User: The target is a DUF4258 domain-containing protein from DPANN group archaea.

Target sequence: MGIIYTEYADETIIERKIGKESIKQAIITPDEIVDGKDNRKIAHKIIGDKLLRVVFEKEVKAYIVITAYYTQPRRYIK

Starting antibody Fv, numbered sequentially along each chain: VH: EVQLQESGPSLVKPSQTLSLTCSVTGDSVKGRSWSWIRKFPGNKLEYMGYILITGKKYYHPSLKSRISITRDTSKNQYYLQLNSVTTEDTATYYCARNPYEYWGQGTSVTVSS VL: DIVLTQSPATLSVTPGDSVSLSCRASQSVNNDLHWYQQKSHESPRLLIKYATTLVSGIPSRFSGSGSGTDFTLSINSVETEDFGMYFCQQIYDFPVTFGGGTKLEIK

Computed backbone of the complex, before any changes:
């Protein structure tokens, strides 16, 4: 199972200073996976006092990372 | 509203190249992954291959020597090319956006002398 | 290649009946299994994604269950618009494959 980054994802994770290892952990061992728009998934992973959200698509033997960002955990606790 | 439309010849002679276009409206071809699927007479579906959002491609092993899937992001289209066709390539051809909620109407292609 | 075997090949029912359609994989595909409906002269319609997730806009009388090798599409109280072909698809490994289909027809 591979993890593939779009050009947009590569650009945004550098800009937002998000490590690819943290993104891999969110996808492989998420705290929660929720539905996003347009059949995309969002992996949630608490890292320290922040929530990492990873927007991705699943393909054959691959996860495709669309974007990622940190936010407040309370926004998405349900 | 995402819409996909296949276009191309409905009749192709054996040994020729089948070329199909999928025109996309309501979405960007660059921002998604796109597939070609065909349905043979007798309702058998075959997944032919895809082009990923990154431009990387996958082809069904039985077609690998004669299939090409490409895209033109400036025209918002992607394409199927199938070389050296035989009557066994007679099918309805579909384009689809991964993960498969949006399909074209399908285009019937007959390979015949 | 992962072979998907659908059974029965044809299922004849009266509207209002509840039915179950089977898809069996030749090896585990985890939950990487989709279900489609296809009516005559139409493109396939995705009903269930990832074995159990109902697609938005699909009637709640459709449900999916199973994982690994044995999967079921259930239709609670079949409606007249439900008659047609049903296919399963695995997206676990290359090549991506479809089942041979089940025809749901009026008795």
């Amino acid at each position: 199972m591979g993890i593939i980054y779009t050009e947009y994802a590569d650009e945004t994770i550098i800009e937002r200073k998000i490590g690819k290892e943290s993104i891999k952990q969110a996808i492989i061992t998420p705290d929660e996976i929720v539905d996003g728009k347009d059949n995309r998934k969002i992996a949630h992973k608490i890292i320290g006092d922040k929530l990492l959200r990873v927007v991705f698509e699943k393909e054959v033997k691959a996860y495709i990372v669309i974007t990622a960002y940190y936010t407040q955990p309370r926004r998405y606790i349900k | 509203e995402v819409q996909l439309q296949e276009s191309g010849p409905s009749l192709v002679k054996p040994s020729q190249t089948l070329s199909l276009t999928c025109s996309v409206t309501g979405d960007s071809v660059k921002g998604r992954s796109w597939s070609w699927i065909r349905k043979f007479p007798g309702n058998k579906l075959e997944y032919m291959g895809y082009i990923l959002i990154t431009g990387k491609k996958y082809y069904h092993p039985s077609l690998k020597s004669r299939i090409s899937i490409t895209r033109d992001t400036s025209k918002n289209q992607y394409y199927l090319q199938l070389n050296s066709v035989t009557t066994e390539d007679t099918a309805t051809y579909y384009c689809a956006r991964n993960p498969y909620e949006y399909w074209g109407q399908g285009t019937s292609v007959t390979v015949s002398s | 290649d992962i072979v998907l075997t659908q059974s029965p090949a044809t299922l004849s029912v009266t509207p209002g009946d509840s039915v179950s359609l089977s898809c069996r994989a030749s090896q585990s595909v985890n939950n990487d299994l989709h279900w489609y409906q296809q009516k005559s002269h139409e493109s396939p319609r995705l009903l269930i994604k990832y074995a159990t997730t109902l697609v938005s806009g699909i009637p709640s009388r459709f449900s999916g269950s199973g994982s690994g090798t044995d999967f079921t599409l259930s239709i609670n109280s079949v409606e007249t618009e439900d008659f047609g072909m049903y296919f399963c698809q695995q997206i676990y490994d290359f090549p991506v494959t479809f089942g041979g289909g089940t025809k749901l027809e009026i008795k």

All structures and effects on binding here are computed estimates, untested by experiment.

Could H:L52→Y + H:Y100→I cost the binder some of its grip on the target?

Reply: Yes, the predicted grip loosens. In CDR-H2, H:L52 rests against E59 and I64 (residues without an H: or L: prefix are the target's), whereas tyrosine lies against I4. H:I100 gives up a faint touch on E59. H:N98 also loses its hold on E59, and L:Y50 its contact with K58, so the ring may be unsettling nearby contacts.

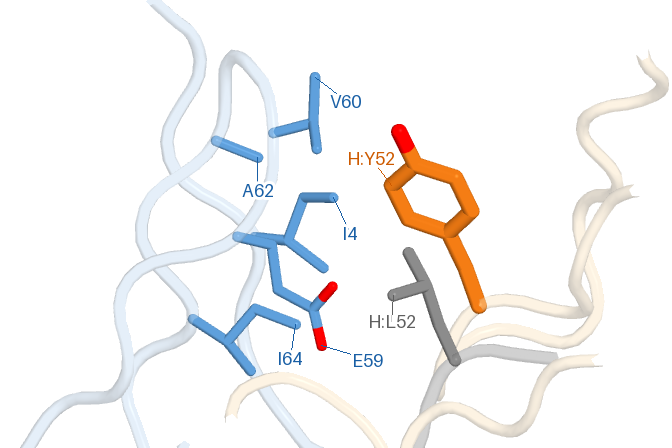
H:L52→Y near I4, E59 and I64, with the old side chain gray, the new one orange and target residues blue. In every panel, a dashed line is a polar contact in that particular model; the discussion ignores those that don't recur across predictions.

User: Should H:L52→F + H:T54→L go into the affinity-maturation round?

Reply: No; the pair is predicted to undermine binding severely. Originally H:L52 meets E59 and I64, while H:T54 grazes I4, Y5 and T6. The mutant cannot be placed reliably on the target, so crowding by the larger side chains is only a guess.

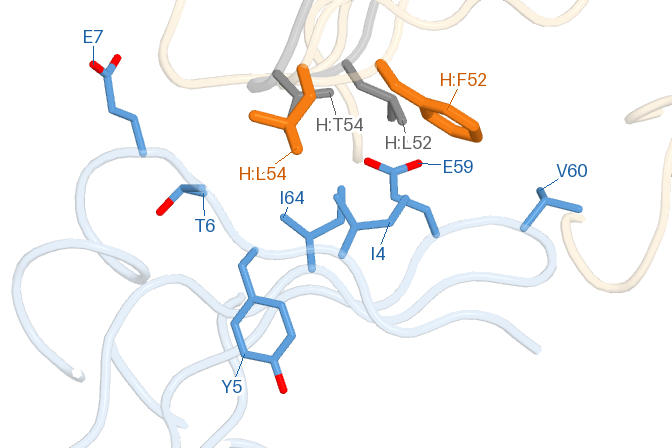
H:L52→F + H:T54→L with target residues I4, T6, E59 and I64.

User: Is H:T54→V + H:P99→N an upgrade over the working design for binding?

Reply: Yes, it's a predicted upgrade, and both mutations carry forward. Valine swaps threonine's hydroxyl for a methyl, and a glancing touch becomes packing against I4 and T6. In CDR-H3, H:N99 gives up proline's contact with N39 without finding a stable partner, and L:Y50 leaves K58. The nonpolar fit at H:54 is the likelier source of the gain, though neither mutation is tried alone.

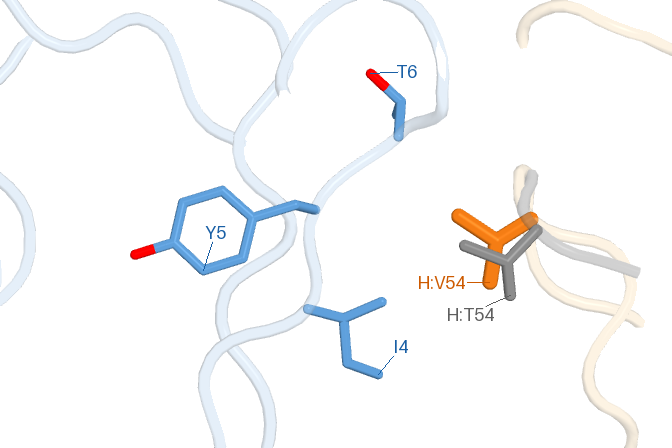
H:T54→V beside I4, Y5 and T6.

User: Does H:I53→V + L:D93→N compromise binding relative to the working design?

Reply: Yes, the predictions say it does. H:I53 spans T6 and I64, but the shorter valine reaches only T6, and H:L52 slips off I64 too. In CDR-L3, neutral L:N93 still lies against K61 but cannot keep aspartate's salt bridge. Either loss could matter.

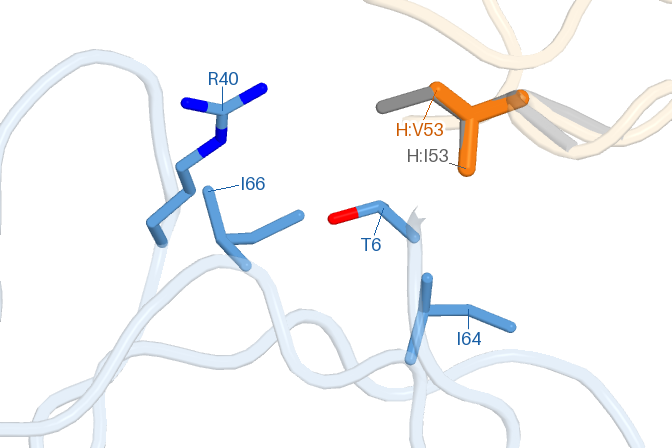
H:I53→V near T6 and I64.

User: Characterise the binding outcome of H:R32→Y + H:V54→L.

Reply: Greatly impaired binding is predicted, with no trustworthy bound arrangement to inspect. In CDR-H1, H:R32 hydrogen-bonds to the D38 backbone and forms salt bridges with D38 and E57, which uncharged tyrosine cannot do. Leucine again appears at H:54 in a design that won't settle, so it may be too large for valine's place against I4 and T6.

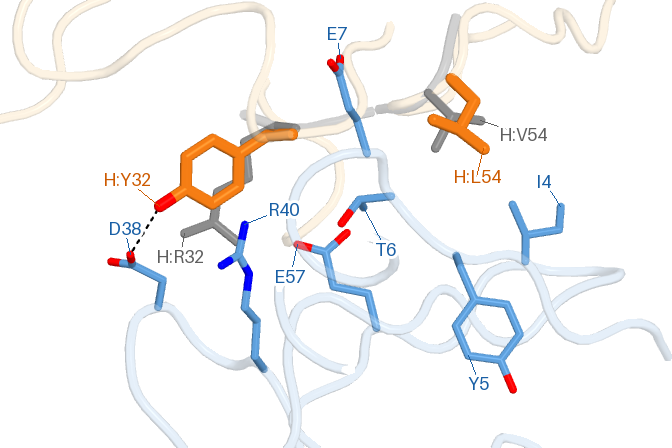
H:R32→Y + H:V54→L with D38, E57, I4 and T6.

User: Could L:D32→E + L:F94→N weaken the binder's grip?

Reply: No, the modelled grip tightens, and both join the working design. In CDR-L1, the longer L:E32 keeps the salt bridge to K58, while L:N94 sits against V60 as phenylalanine did. Elsewhere H:R97 gains a salt bridge to D38, although H:D27 brings a like charge near that same aspartate. The mutated residues keep their partners, so their contacts alone don't explain the gain.

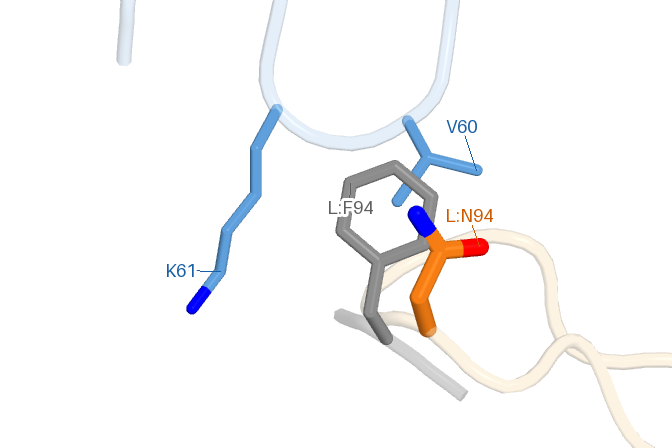
L:F94→N beside V60 and K61.

User: Should H:G31→S + H:E101→P go into the maturation round?

Reply: Yes; they are predicted to boost binding, and both are kept. H:S31 preserves glycine's backbone hydrogen bond to R40. H:E101 by now only brushes N39, and proline has no lasting target contact. Around them, H:S33 gains a hydrogen bond to E59 and H:Y100 settles against N39. D38 loses its salt bridges to H:R32 and H:R97, but also its unfavorable neighbor H:D27. The benefit may be indirect, from reshaped loops.

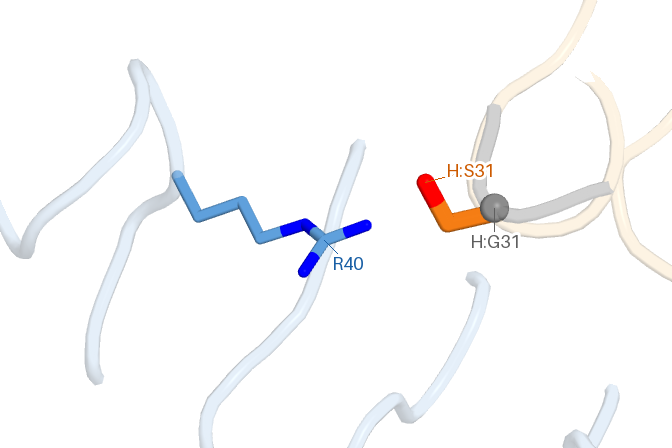
H:G31→S beside R40.

User: Is H:N99→T + L:V96→I an upgrade for binding?

Reply: No, it's a predicted downgrade. In the working design, H:N99 now lies against E57 and hydrogen-bonds to the K58 backbone. Threonine, shorter and branched, only skims K58 and E59. L:I96 makes fuller contact with V60 than valine does, and the D38 salt bridges return along with the H:D27 repulsion. These apparently cannot replace the asparagine's interactions.

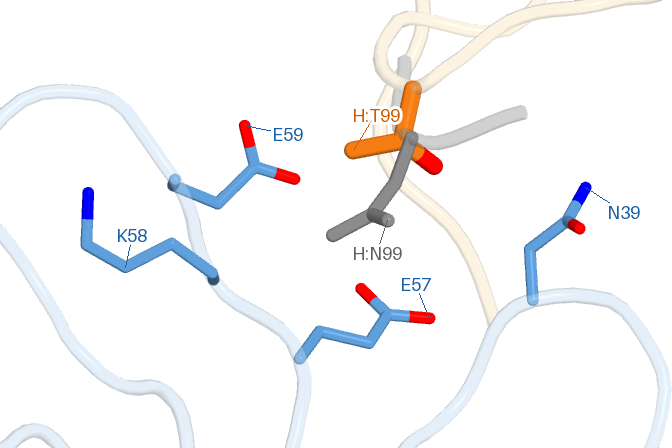
H:N99→T near E57, K58 and E59.

User: Does H:L52→A + H:R97→K compromise binding?

Reply: Yes, heavily, according to the prediction. Alanine scarcely reaches E59, where leucine makes solid contact. Lysine keeps the charge of H:R97 but not its hydrogen bond to N39, which may need arginine's reach and shape. H:R32 adds packing against E57, but H:N98 loses both its hydrogen bond and its packing at E59.

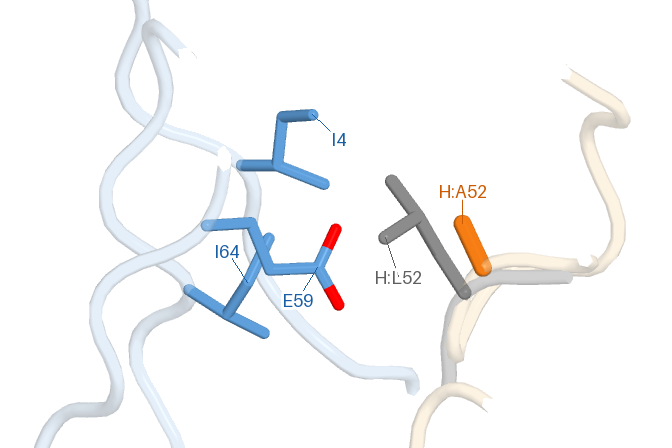
H:L52→A near I4, E59 and I64.

User: What is the binding outcome of H:I53→S + L:Y92→D?

Reply: Predicted binding is essentially unchanged, so the working design stays. Serine retains only a trace of isoleucine's contact with T6 and I64, and L:92 remains marginal to V60 and K61 with either side chain. The D38 salt bridges and H:D27 repulsion reappear. Either the H:53 packing is dispensable or something offsets its loss, which also cautions against blaming valine for the decline in step 4.

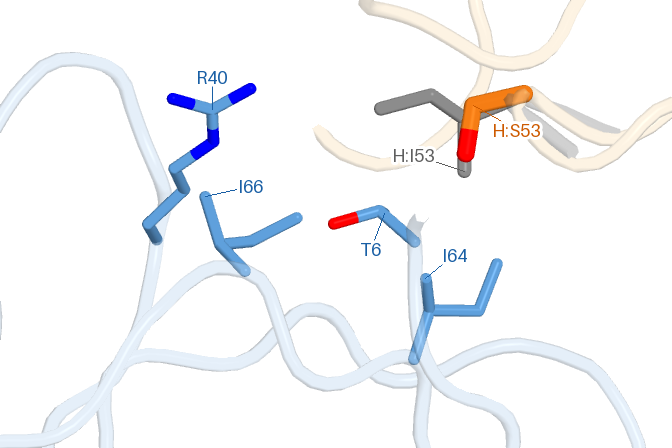
H:I53→S near T6 and I64.

User: Could H:R32→H + H:N98→Y cost the binder some grip?

Reply: Yes, the predicted grip loosens sharply. Histidine still touches D38 but lacks arginine's hydrogen bond to that backbone and its salt bridge to E57. H:Y98 lies against E59 without asparagine's hydrogen bond. Removing arginine's charge from beside R40 seems poor compensation for these polar links.

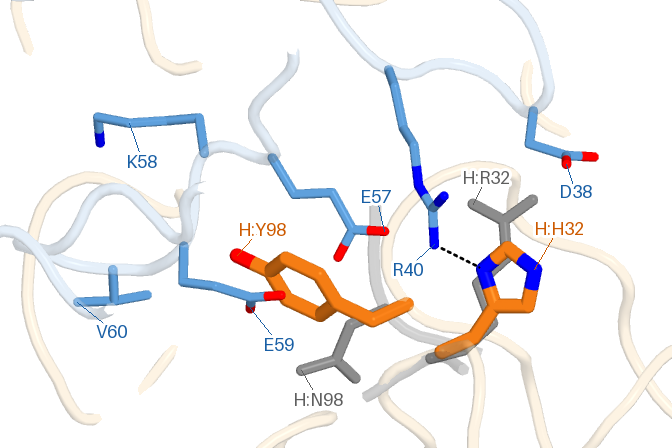
H:R32→H + H:N98→Y with D38, R40, E57 and E59.

User: Should H:L52→Y + L:D93→T go into the maturation round?

Reply: No; expected binding falls steeply. This time tyrosine leaves E59 and only grazes V60, and H:N98 again loses its packing against E59. L:T93 gives up both the salt bridge and the close contact with K61. As in step 4, removing this acid accompanies a decline, though never in isolation.

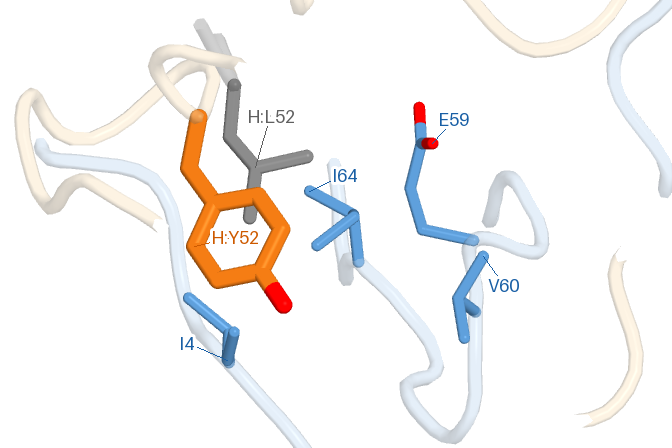
H:L52→Y near E59, V60 and I64.

User: Is H:N98→F + H:Y102→L an upgrade over the working design?

Reply: No, it's a large predicted downgrade. Phenylalanine touches both E59 and V60 but cannot donate asparagine's hydrogen bond to the E59 carboxylate. H:Y102 only brushes N39, and leucine has no stable contact, so the missing hydrogen bond is the more plausible cause.

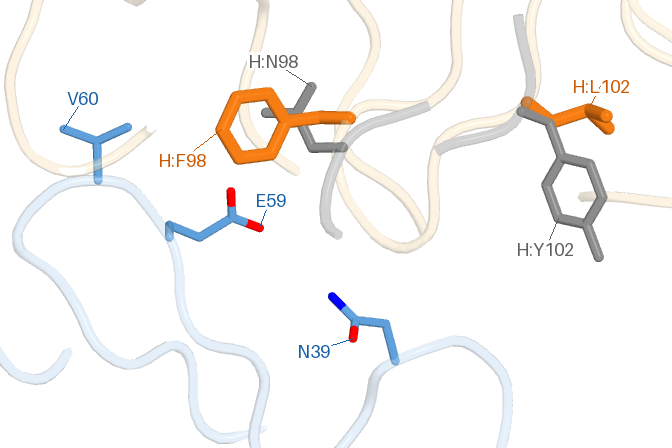
H:N98→F + H:Y102→L with N39, E59 and V60.

User: Does H:Y50→R + H:R97→I compromise binding?

Reply: Yes, severely in the model. H:R50 trades tyrosine's faint touch on V60 for a salt bridge to E59, but that glutamate loses its hydrogen bond from H:S33 and its packing with H:N98. Isoleucine cannot make the H:R97 hydrogen bond to N39. H:N99 gains a backbone hydrogen bond to N39 and H:R32 a salt bridge to D38, yet the new links apparently count for less than the old.

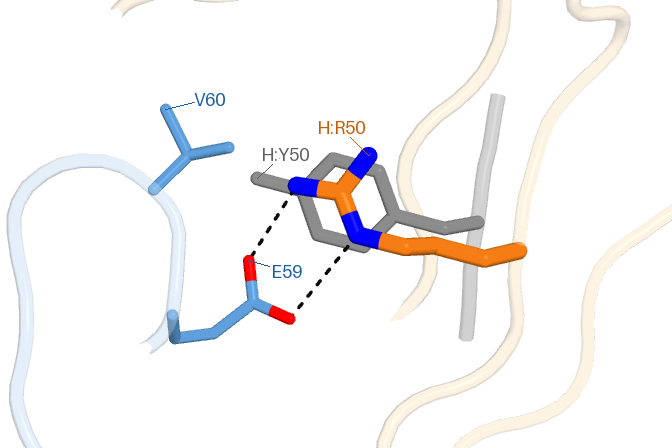
H:Y50→R beside E59 and V60.

User: Characterise the binding outcome of H:L52→D + H:Y100→L.

Reply: Predicted binding is impaired. Aspartate abandons leucine's contact with E59, perhaps repelled by the like charge, and just brushes I4. H:L100 keeps tyrosine's contact with N39. H:V54 loses its packing with T6 and H:N98 its packing with E59, while the D38 salt bridges and H:D27 repulsion return without rescuing the design.

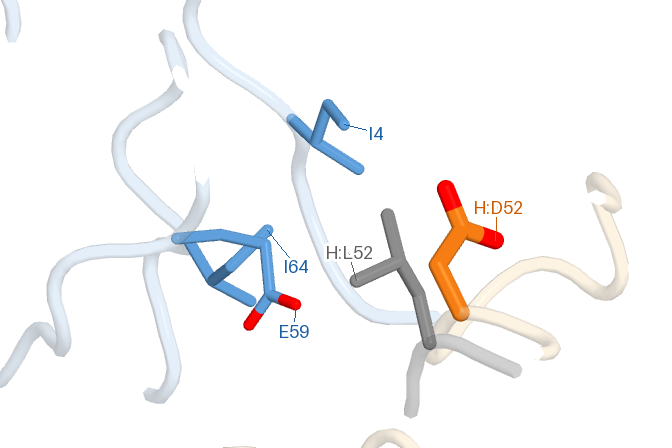
H:L52→D near I4, E59 and I64.

User: Could H:R97→Q + H:N98→L loosen the grip?

Reply: Yes, it loosens greatly in the prediction. Glutamine fails to keep arginine's hydrogen bond to N39. Leucine, close to asparagine in size, still lies against E59 but cannot hydrogen-bond to it, and H:S33 loses its bond there too. A new hydrogen bond from H:Y100 to N39 and a salt bridge from H:R32 to D38 don't make up the difference.

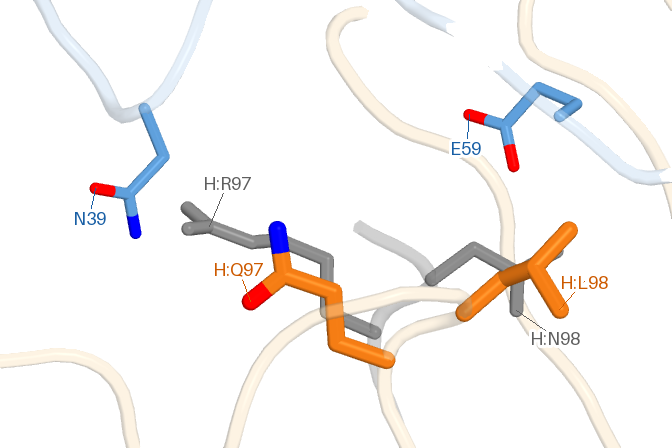
H:R97→Q + H:N98→L beside N39 and E59.

User: Which design comes out best, and what does this target want from a binder?

Reply: The best is the working design from step 7, carrying H:G31→S + H:T54→V + H:P99→N + H:E101→P + L:D32→E + L:F94→N. It is predicted to bind far better than the starting antibody, with moderate confidence in the modelled interface.

Final sequence: VH: EVQLQESGPSLVKPSQTLSLTCSVTGDSVKSRSWSWIRKFPGNKLEYMGYILIVGKKYYHPSLKSRISITRDTSKNQYYLQLNSVTTEDTATYYCARNNYPYWGQGTSVTVSS VL: DIVLTQSPATLSVTPGDSVSLSCRASQSVNNELHWYQQKSHESPRLLIKYATTLVSGIPSRFSGSGSGTDFTLSINSVETEDFGMYFCQQIYDNPVTFGGGTKLEIK

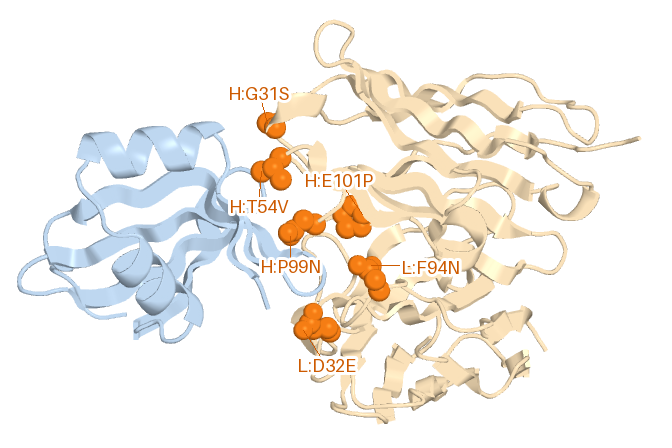
The final complex, with the target pale blue, the binder pale orange and side chains that differ from the start as orange spheres.

Since mutations come in pairs, each position's role is an inference. The predictions favor surrounding E59, on a target strand, with neutral hydrogen-bond donors at H:S33 and H:N98 and a medium-sized aliphatic side chain at H:L52. They favor arginine at H:32 for E57 and the D38 backbone, and at H:97 for N39. Asparagine suits H:99, reaching E57 and the K58 backbone, while the H:31 backbone holds R40.

The lysines K58 and K61 are best met by acids, L:E32 and L:D93. Compact, nonpolar H:V54 suits I4 and T6. There seems to be more freedom at H:53, and V60 needs no aromatic partner at L:94.

The predictions argue against aromatic, tiny or acidic residues at H:52, leucine at H:54, bulky or nonpolar replacements for H:N98, and replacing either arginine. Extra salt bridges to D38 or E59 are no reliable gain, especially when the hydrogen bonds around E59 and N39 are lost in exchange.